Target, a bacterial CRM domain-containing protein: MTQLKGFQRKYLRELAHSLKPVVSIGQKGITDAVIRTIDEALDTHELIKLKLLAFKEKDQKKEIIERIEVENKCEVAGTIGHTAILFRQHQDPEKRKITLP

Starting nanobody binder, numbered sequentially along the chain: EVQLVESGGGLVQPGGSLRLSCAASGYTSSLLSIGWYRQAPGKGREFVAAIFQNGALFYADSVKGRFTISRDNSKNTVYLQMNSLRAEDTAVYYCAAFVADYNYRRYWGQGTQVTVSS

This is the structural model for those sequences.
């Protein structure tokens, strides 16, 4: 997977602006159930929003996001307040919904 | 259901100009963006340009400086002014719109052919 360029991240952030979060990461953090939910959402939508309300410190949010990137093999397009925007392009070109600029 | 009606395609000589139009209707949520994609024979669909509700503009590198996207605020109509056309711009051009909803749905027009040939 090619690393996203800055203008591509901006494009994805603009697309994601009105999306509602598909999952909130609670006090239990990243569980197997959370990872599966994120994986299914990325397969369906390619671009999703997560809510990270249970984590007050910047370093904790960064660590959780980095773990999600590894576990779900996705990229972060950005963070806004308590939300993270994730992108994973579908492997099948026929199923792709988002074409990057 | 969102409907997109494209017009303005045709045959043009290299160096010429065309203006494409896309009128959007039938949506119940606000349109997030309207844009243009193109597909040449045997190739995948390629991003061309988009304009977002907040005015943000995006262009593919291959068309920067030659193509201009604009919007008629009164009618949810988006235009693509294509100048200095080249043979490699030959493709079916599709209008596409994203609607601001949870499902993140994208709607496509039927496409309009642009052919750049001597």
């Amino acid at each position: 997977m090619t690393q996203l360029k800055g203008f591509q991240r901006k494009y994805l952030r603009e697309l994601a602006h009105s999306l509602k979060p598909v999952v909130s990461i609670g006090q239990k953090g990243i569980t197997d159930a959370v990872i599966r939910t994120i994986d299914e959402a990325l397969d369906t939508h390619e671009l999703i929003k997560l809510k990270l309300l249970a984590f007050k410190e910047k370093d904790q949010k960064k660590e959780i996001i980095e773990r999600i990137e590894v576990e779900n093999k996705c990229e972060v397009a950005g963070t806004i307040g308590h939300t993270a925007i994730l992108f994973r392009q579908h492997q099948d070109p026929e199923k792709r919904k988002i074409t990057l600029p | 259901e969102v409907q997109l009606v494209e017009s303005g395609g045709g045959l043009v000589q290299p160096g010429g100009s065309l203006r494409l139009s896309c009128a959007a209707s039938g949506y119940t949520s606000s349109l997030l963006s309207i844009g243009w994609y193109r597909q040449a024979p045997g190739k995948g669909r390629e991003f061309v340009a988009a304009i977002f509700q907040n005015g943000a503009l995006f262009y593919a590198d291959s068309v920067k400086g030659r193509f201009t996207i604009s919007r008629d605020n009164s009618k949810n109509t988006v235009y693509l002014q294509m100048n200095s056309l080249r043979a490699e711009d030959t493709a079916v051009y599709y209008c596409a719109a994203f609607v601001a909803d949870y499902n993140y749905r994208r709607y496509w027009g039927q496409g309009t052919q642009v052919t750049v040939s001597s």

All structures and binding outcomes described here are computational predictions, and none has been measured.

## Variant 1

N54->H/N103->D underperforms the starting design in silico. In the parent, N54 of CDR2 hydrogen-bonds to target E14, and N103 of CDR3 grazes target H45. The changes put a bulkier ring at the first site and a negative charge at the second. The variant cannot be placed reliably on the target, so the cause is unresolved.

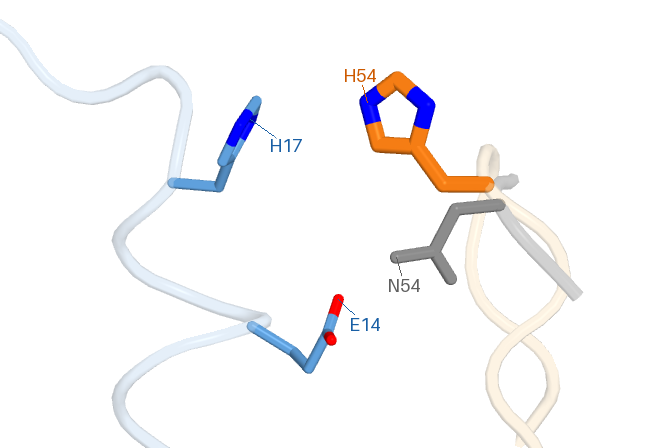
Binder change N54->H near target E14 and H17, with the old side chain gray, the new one orange and target residues blue. In every panel, a dashed line is a polar contact in that particular model; the text follows the consensus of the predictions, so the two can differ.

## Variant 2

With F58->V/Y104->I, the modelled interaction gets weaker. The parent's F58, in CDR2, lies against target helix residues K10, Y11 and E14, while its Y104, in CDR3, covers target L15, L19 and I98. Both rings give way to smaller branched side chains. Lost surface coverage is a possible cause, but the binding geometry is uncertain and neither change can be singled out.

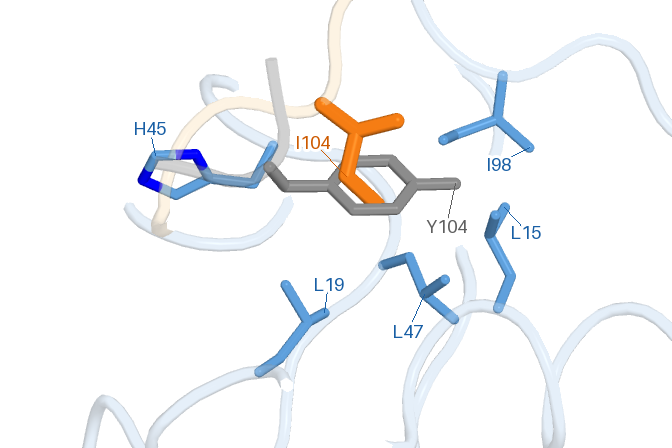
Y104->I in the binder, with target L15, L19, H45, L47 and I98.

## Variant 3

F52->L/A56->Q, both in CDR2, gives a large predicted loss. Binder F52 normally rests on target Y11, E14 and L15, and A56 only brushes E14. No dependable model of the new complex emerges. Leucine may fail to replace the flat aromatic face, or glutamine may crowd the helix.

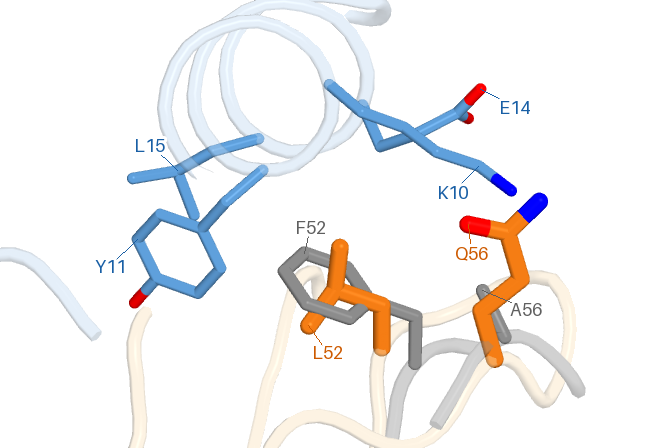
Binder changes F52->L/A56->Q beside target K10, Y11, E14 and L15.

## Variant 4

A56->H/Y104->I is predicted to be roughly neutral, and the parent is kept. Histidine reaches further than alanine, packing against target E14 and hydrogen-bonding to it. Binder I104 holds target L15 and L19 but gives up I98, while neighbouring N103 settles onto target H45. These differences may offset one another. Isoleucine at 104 is evidently tolerated, which casts suspicion on F58->V in variant 2.

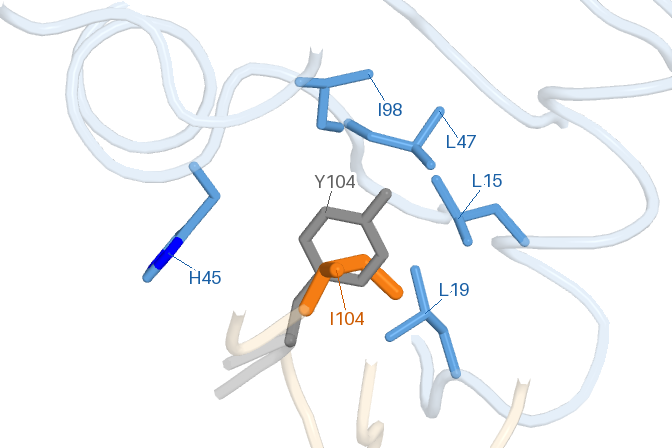
Y104->I in the binder, shown against target L15, L19, H45, L47 and I98.

## Variant 5

L31->I/Y104->I outperforms the parent in silico, and both changes are carried forward. Binder position 31, in CDR1, has no persistent target contact with either side chain. As in variant 4, I104 sits on target L15 and L19, an aliphatic match, and binder N103 meets H45. Because those contacts also accompanied a neutral result, they do not fully explain the gain. An indirect effect of I31 on loop shape is possible.

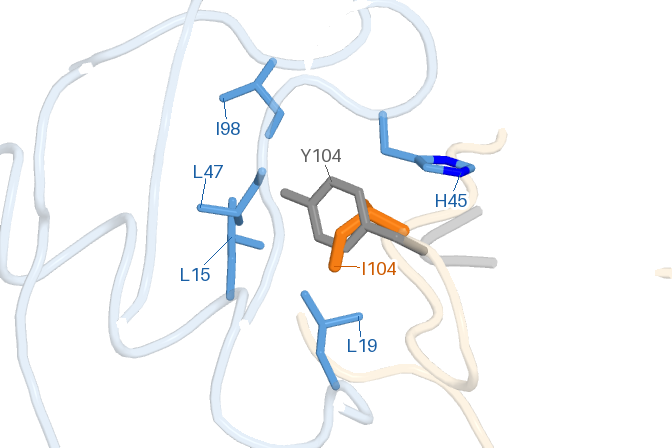
Binder change Y104->I among target L15, L19, H45, L47 and I98.

## Variant 6

F58->L/Y102->L is predicted to be strongly deleterious. Binder L58 keeps target K10 and Y11 and reaches F7, but no longer covers E14. In CDR3, Y102 lay against target K20, whereas L102 merely skims H45. New contacts elsewhere, including a hydrogen bond from framework Y37 to the target T99 backbone, apparently cannot make up for removing the two rings.

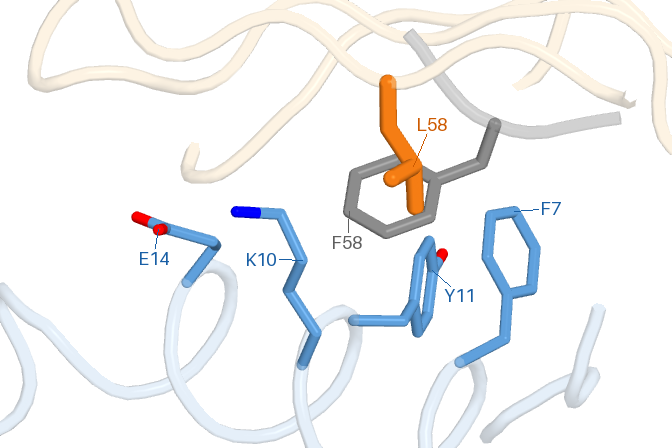
F58->L in the binder, with target F7, K10, Y11 and E14.

## Variant 7

The modelled interaction is weaker with F58->N/F98->Y. Small, polar N58 makes only glancing contact with target F7, K10 and Y11 where phenylalanine packed against the helix. In CDR3, Y98 retains the target L15 contact of F98, adds I98 and hydrogen-bonds to the T99 backbone. Since position 98 gains contacts, thinner packing at 58 is the likelier cause.

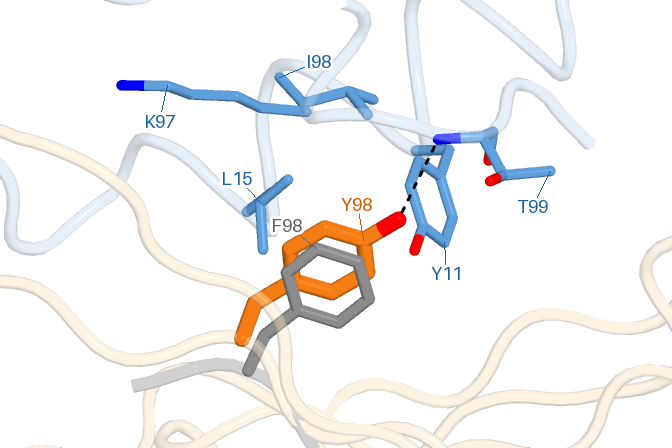
Binder change F98->Y near target Y11, L15, K97, I98 and T99.

## Variant 8

F58->W/I104->R underperforms by a wide margin in silico. Tryptophan enlarges the binder ring that lay on target K10, Y11 and E14, and arginine brings a charge to the nonpolar patch at target L15 and L19. Either could be disruptive, but the predicted complex is too uncertain to say which.

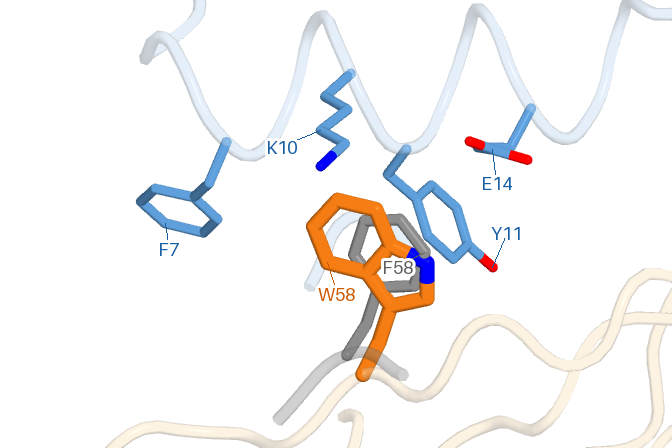
F58->W in the binder, beside target F7, K10, Y11 and E14.

## Variant 9

S33->N/R106->V yields a predicted gain and becomes the parent. The direct contacts hardly account for it. In CDR1, position 33 trades a faint contact with target L15 for one with E14. In CDR3, valine gives up the arginine's packing on target K97 and its hydrogen bond to that backbone.

Elsewhere, binder A100 now packs against target S18, and binder D101 forms a salt bridge with K20, although L32 leaves target L15. The benefit may come from a reseated CDR3, or from removing a positive charge near target R96 and K97.

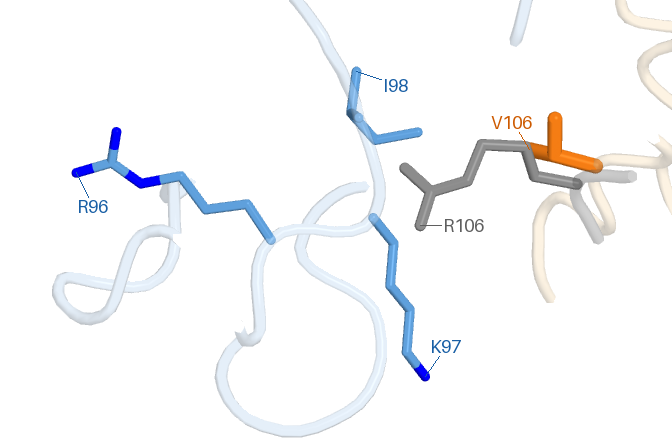
Binder change R106->V alongside target R96, K97 and I98.

## Variant 10

Y102->R/V106->Y is predicted to be deleterious. The parent's Y102 lies against target K20 and V22, but arginine only grazes this stretch, and binder D101 loses its packing on K20. Binder Y106 is loosely in touch with target L15 and K97 to T99, without packing firmly. Replacing a ring with a positive charge beside a target lysine plausibly contributes.

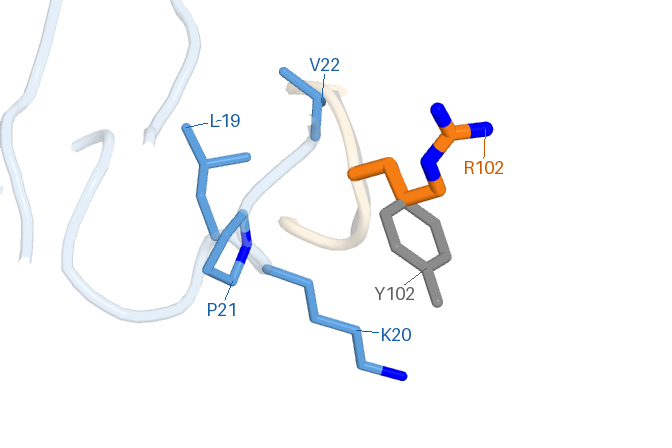
Y102->R in the binder, with target L19, K20, P21 and V22.

## Variant 11

With F52->H/I104->R, the modelled interaction gets much weaker. Binder H52 still packs against target Y11, E14 and L15 and adds a hydrogen bond to E14. However, R104 abandons the target L15, L19 and I98 patch held by isoleucine. The binder shifts, and its N54, A56 and F58 all lose contact with E14. Together with variant 8, this suggests that the patch rejects arginine, though H52 may share responsibility.

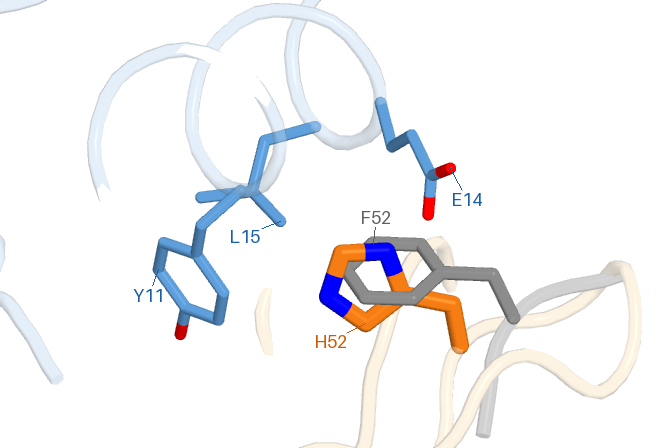
Binder change F52->H against target Y11, E14 and L15.

## Variant 12

A large predicted loss follows F52->Y/D101->Q. Tyrosine adds a hydroxyl to the binder ring seated on target Y11, E14 and L15. Glutamine removes the charge behind the salt bridge to target K20, which the parent's D101 also holds through a backbone hydrogen bond. Both are plausible liabilities, but the variant has no trustworthy modelled placement to distinguish them.

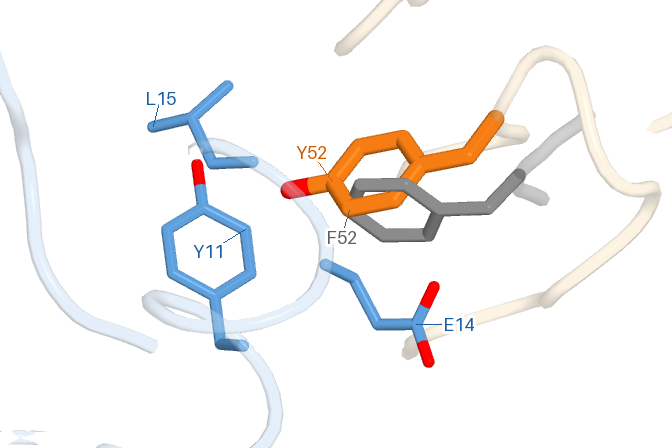
F52->Y in the binder, near target Y11, E14 and L15.

## Variant 13

A50->I/Y102->F performs about as well as the parent in silico and is not adopted. In CDR2, I50 packs against target Y11, which alanine scarcely reached, while binder A56 loses its E14 contact. F102 preserves the tyrosine's packing on target K20 and V22, suggesting that the ring matters more than the hydroxyl.

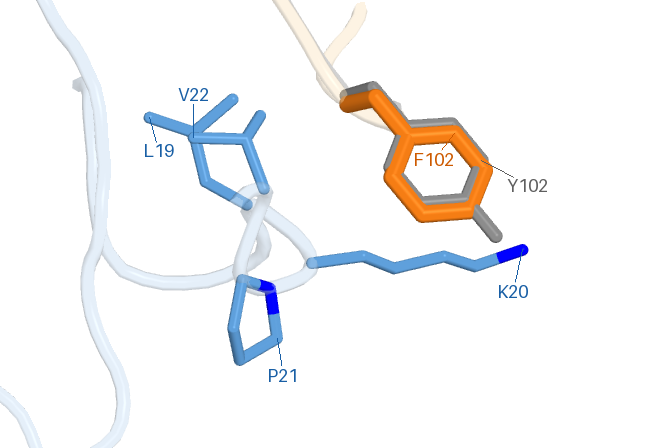
Binder change Y102->F beside target L19, K20, P21 and V22.

## Variant 14

F98->H/A100->L is predicted to be beneficial, and the pair joins the parent. Binder F98 packed only on target L15, whereas H98 also engages Y11, I98 and T99 and hydrogen-bonds to the T99 backbone. Binder L100 touches target S18 and L19 more lightly than alanine did, and D101 loses its backbone bond to K20.

Nearby, binder N33 takes over hydrogen bonding to target Y11 from Y37, which turns to the T99 backbone, and L32 returns to L15. A compact polar ring seems to suit this junction of helix and C-terminal loop, although H98 is not tested alone.

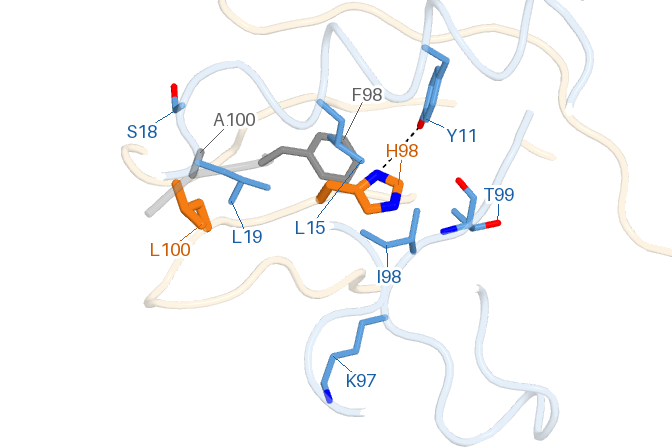
Binder changes F98->H/A100->L with target Y11, L15, S18, L19, K97, I98 and T99.

## Variant 15

A50->W/F58->Y weakens the modelled interaction. Binder W50 packs against target Y11 and T99, well beyond the reach of alanine. Y58 hydrogen-bonds to target E14, but of the F7, K10, Y11 and E14 surface covered by phenylalanine it packs only on Y11. The new bond may be a poor exchange for that coverage, and the bulky W50 could be displacing the ring.

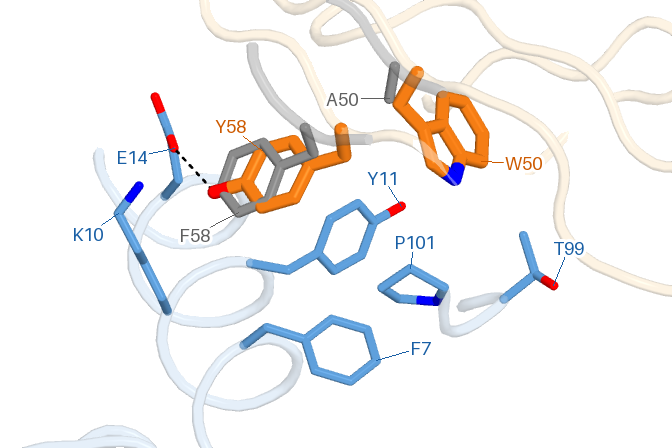
F58->Y/A50->W in the binder, with target F7, K10, Y11, E14, T99 and P101.

## Variant 16

L32->Y/F58->Q falls far short of the parent in silico. In CDR1, position 32 moves from target L15 to the more polar S18. Binder Q58 stays on target K10 and Y11 and hydrogen-bonds to the K10 backbone, but releases F7 and E14. Framework F47 also loses target F7. Reduced hydrophobic packing probably outweighs the added hydrogen bonding.

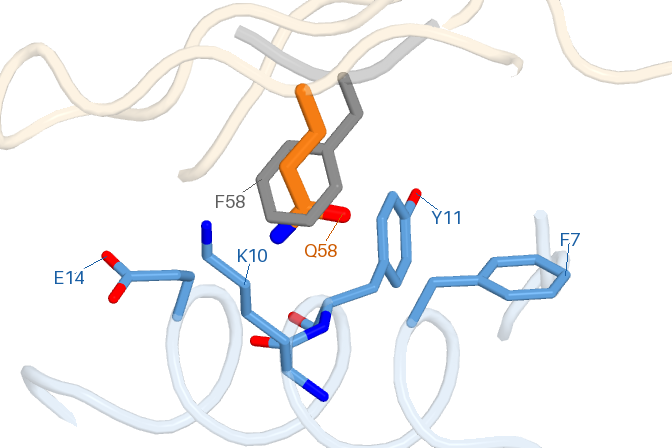
Binder change F58->Q near target F7, K10, Y11 and E14.

## Variant 17

For F58->V/N103->D, the predicted loss is large. Valine is probably too short to span target F7, K10, Y11 and E14 as F58 does, and aspartate puts a charge on the binder residue that packs against target H45. The complex is not modelled with confidence. Each change has appeared in an earlier unfavorable pair, so neither is isolated.

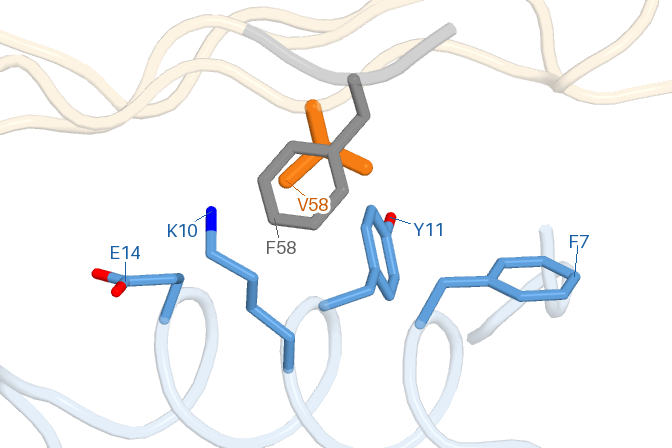
F58->V in the binder, against target F7, K10, Y11 and E14.

## Variant 18

I34->T/R105->N leaves the modelled interaction essentially unchanged, and the parent stands. Binder position 34, in CDR1, makes no lasting target contact before or after. Position 105, in CDR3, only brushes target K97 as either arginine or asparagine. Both sites appear peripheral to the interface.

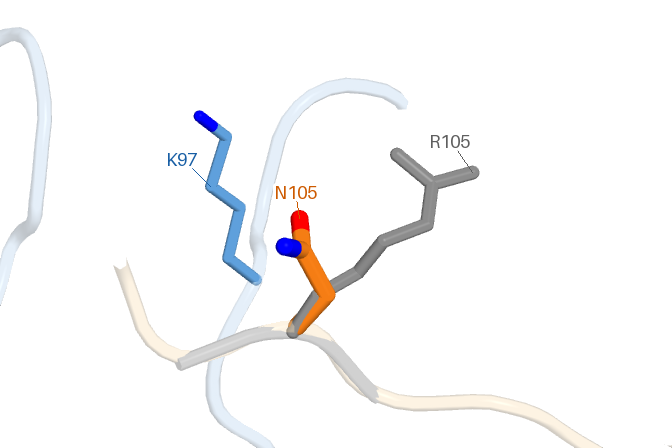
Binder change R105->N next to target K97.

## Final design

The best design is variant 14, which carries L31->I/S33->N/F98->H/A100->L/Y104->I/R106->V. It far outperforms the starting design in silico, and its interface is predicted with confidence.

Final sequence: EVQLVESGGGLVQPGGSLRLSCAASGYTSSILNIGWYRQAPGKGREFVAAIFQNGALFYADSVKGRFTISRDNSKNTVYLQMNSLRAEDTAVYYCAAHVLDYNIRVYWGQGTQVTVSS

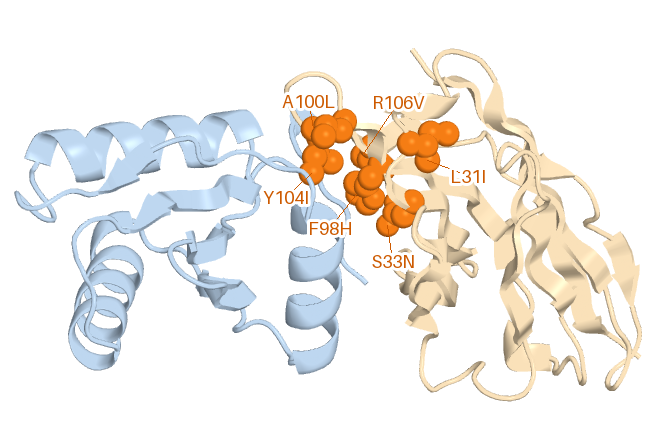
The whole final complex, with the target pale blue, the binder pale orange and side chains that differ from the start as orange spheres.

## What the target favors

Because all changes came in pairs, preferences at single positions are inferences. On the target helix from F7 to L15, the predictions favor phenylalanine at binder positions 52 and 58. Every variant replacing either one underperforms, whether the replacement is aliphatic, polar or another aromatic. Around these rings, binder L32 packs on target L15, N33 hydrogen-bonds to Y11 and N54 to E14.

At the target's C-terminal loop, the predictions favor side chains that both pack and hydrogen-bond to the T99 backbone, as binder H98 and Y37 do. Framework F47 covers target F7 and P101, W108 rests on T99, and V106 packs on K97 and bonds to it backbone to backbone. The target L15, L19 and I98 patch suits a hydrophobic residue such as isoleucine at binder position 104. A ring at 102 and neutral asparagine at 103 also appear worth keeping.

The predictions argue against arginine at 102 or 104, aspartate at 103, and giving up helix packing for an extra hydrogen bond.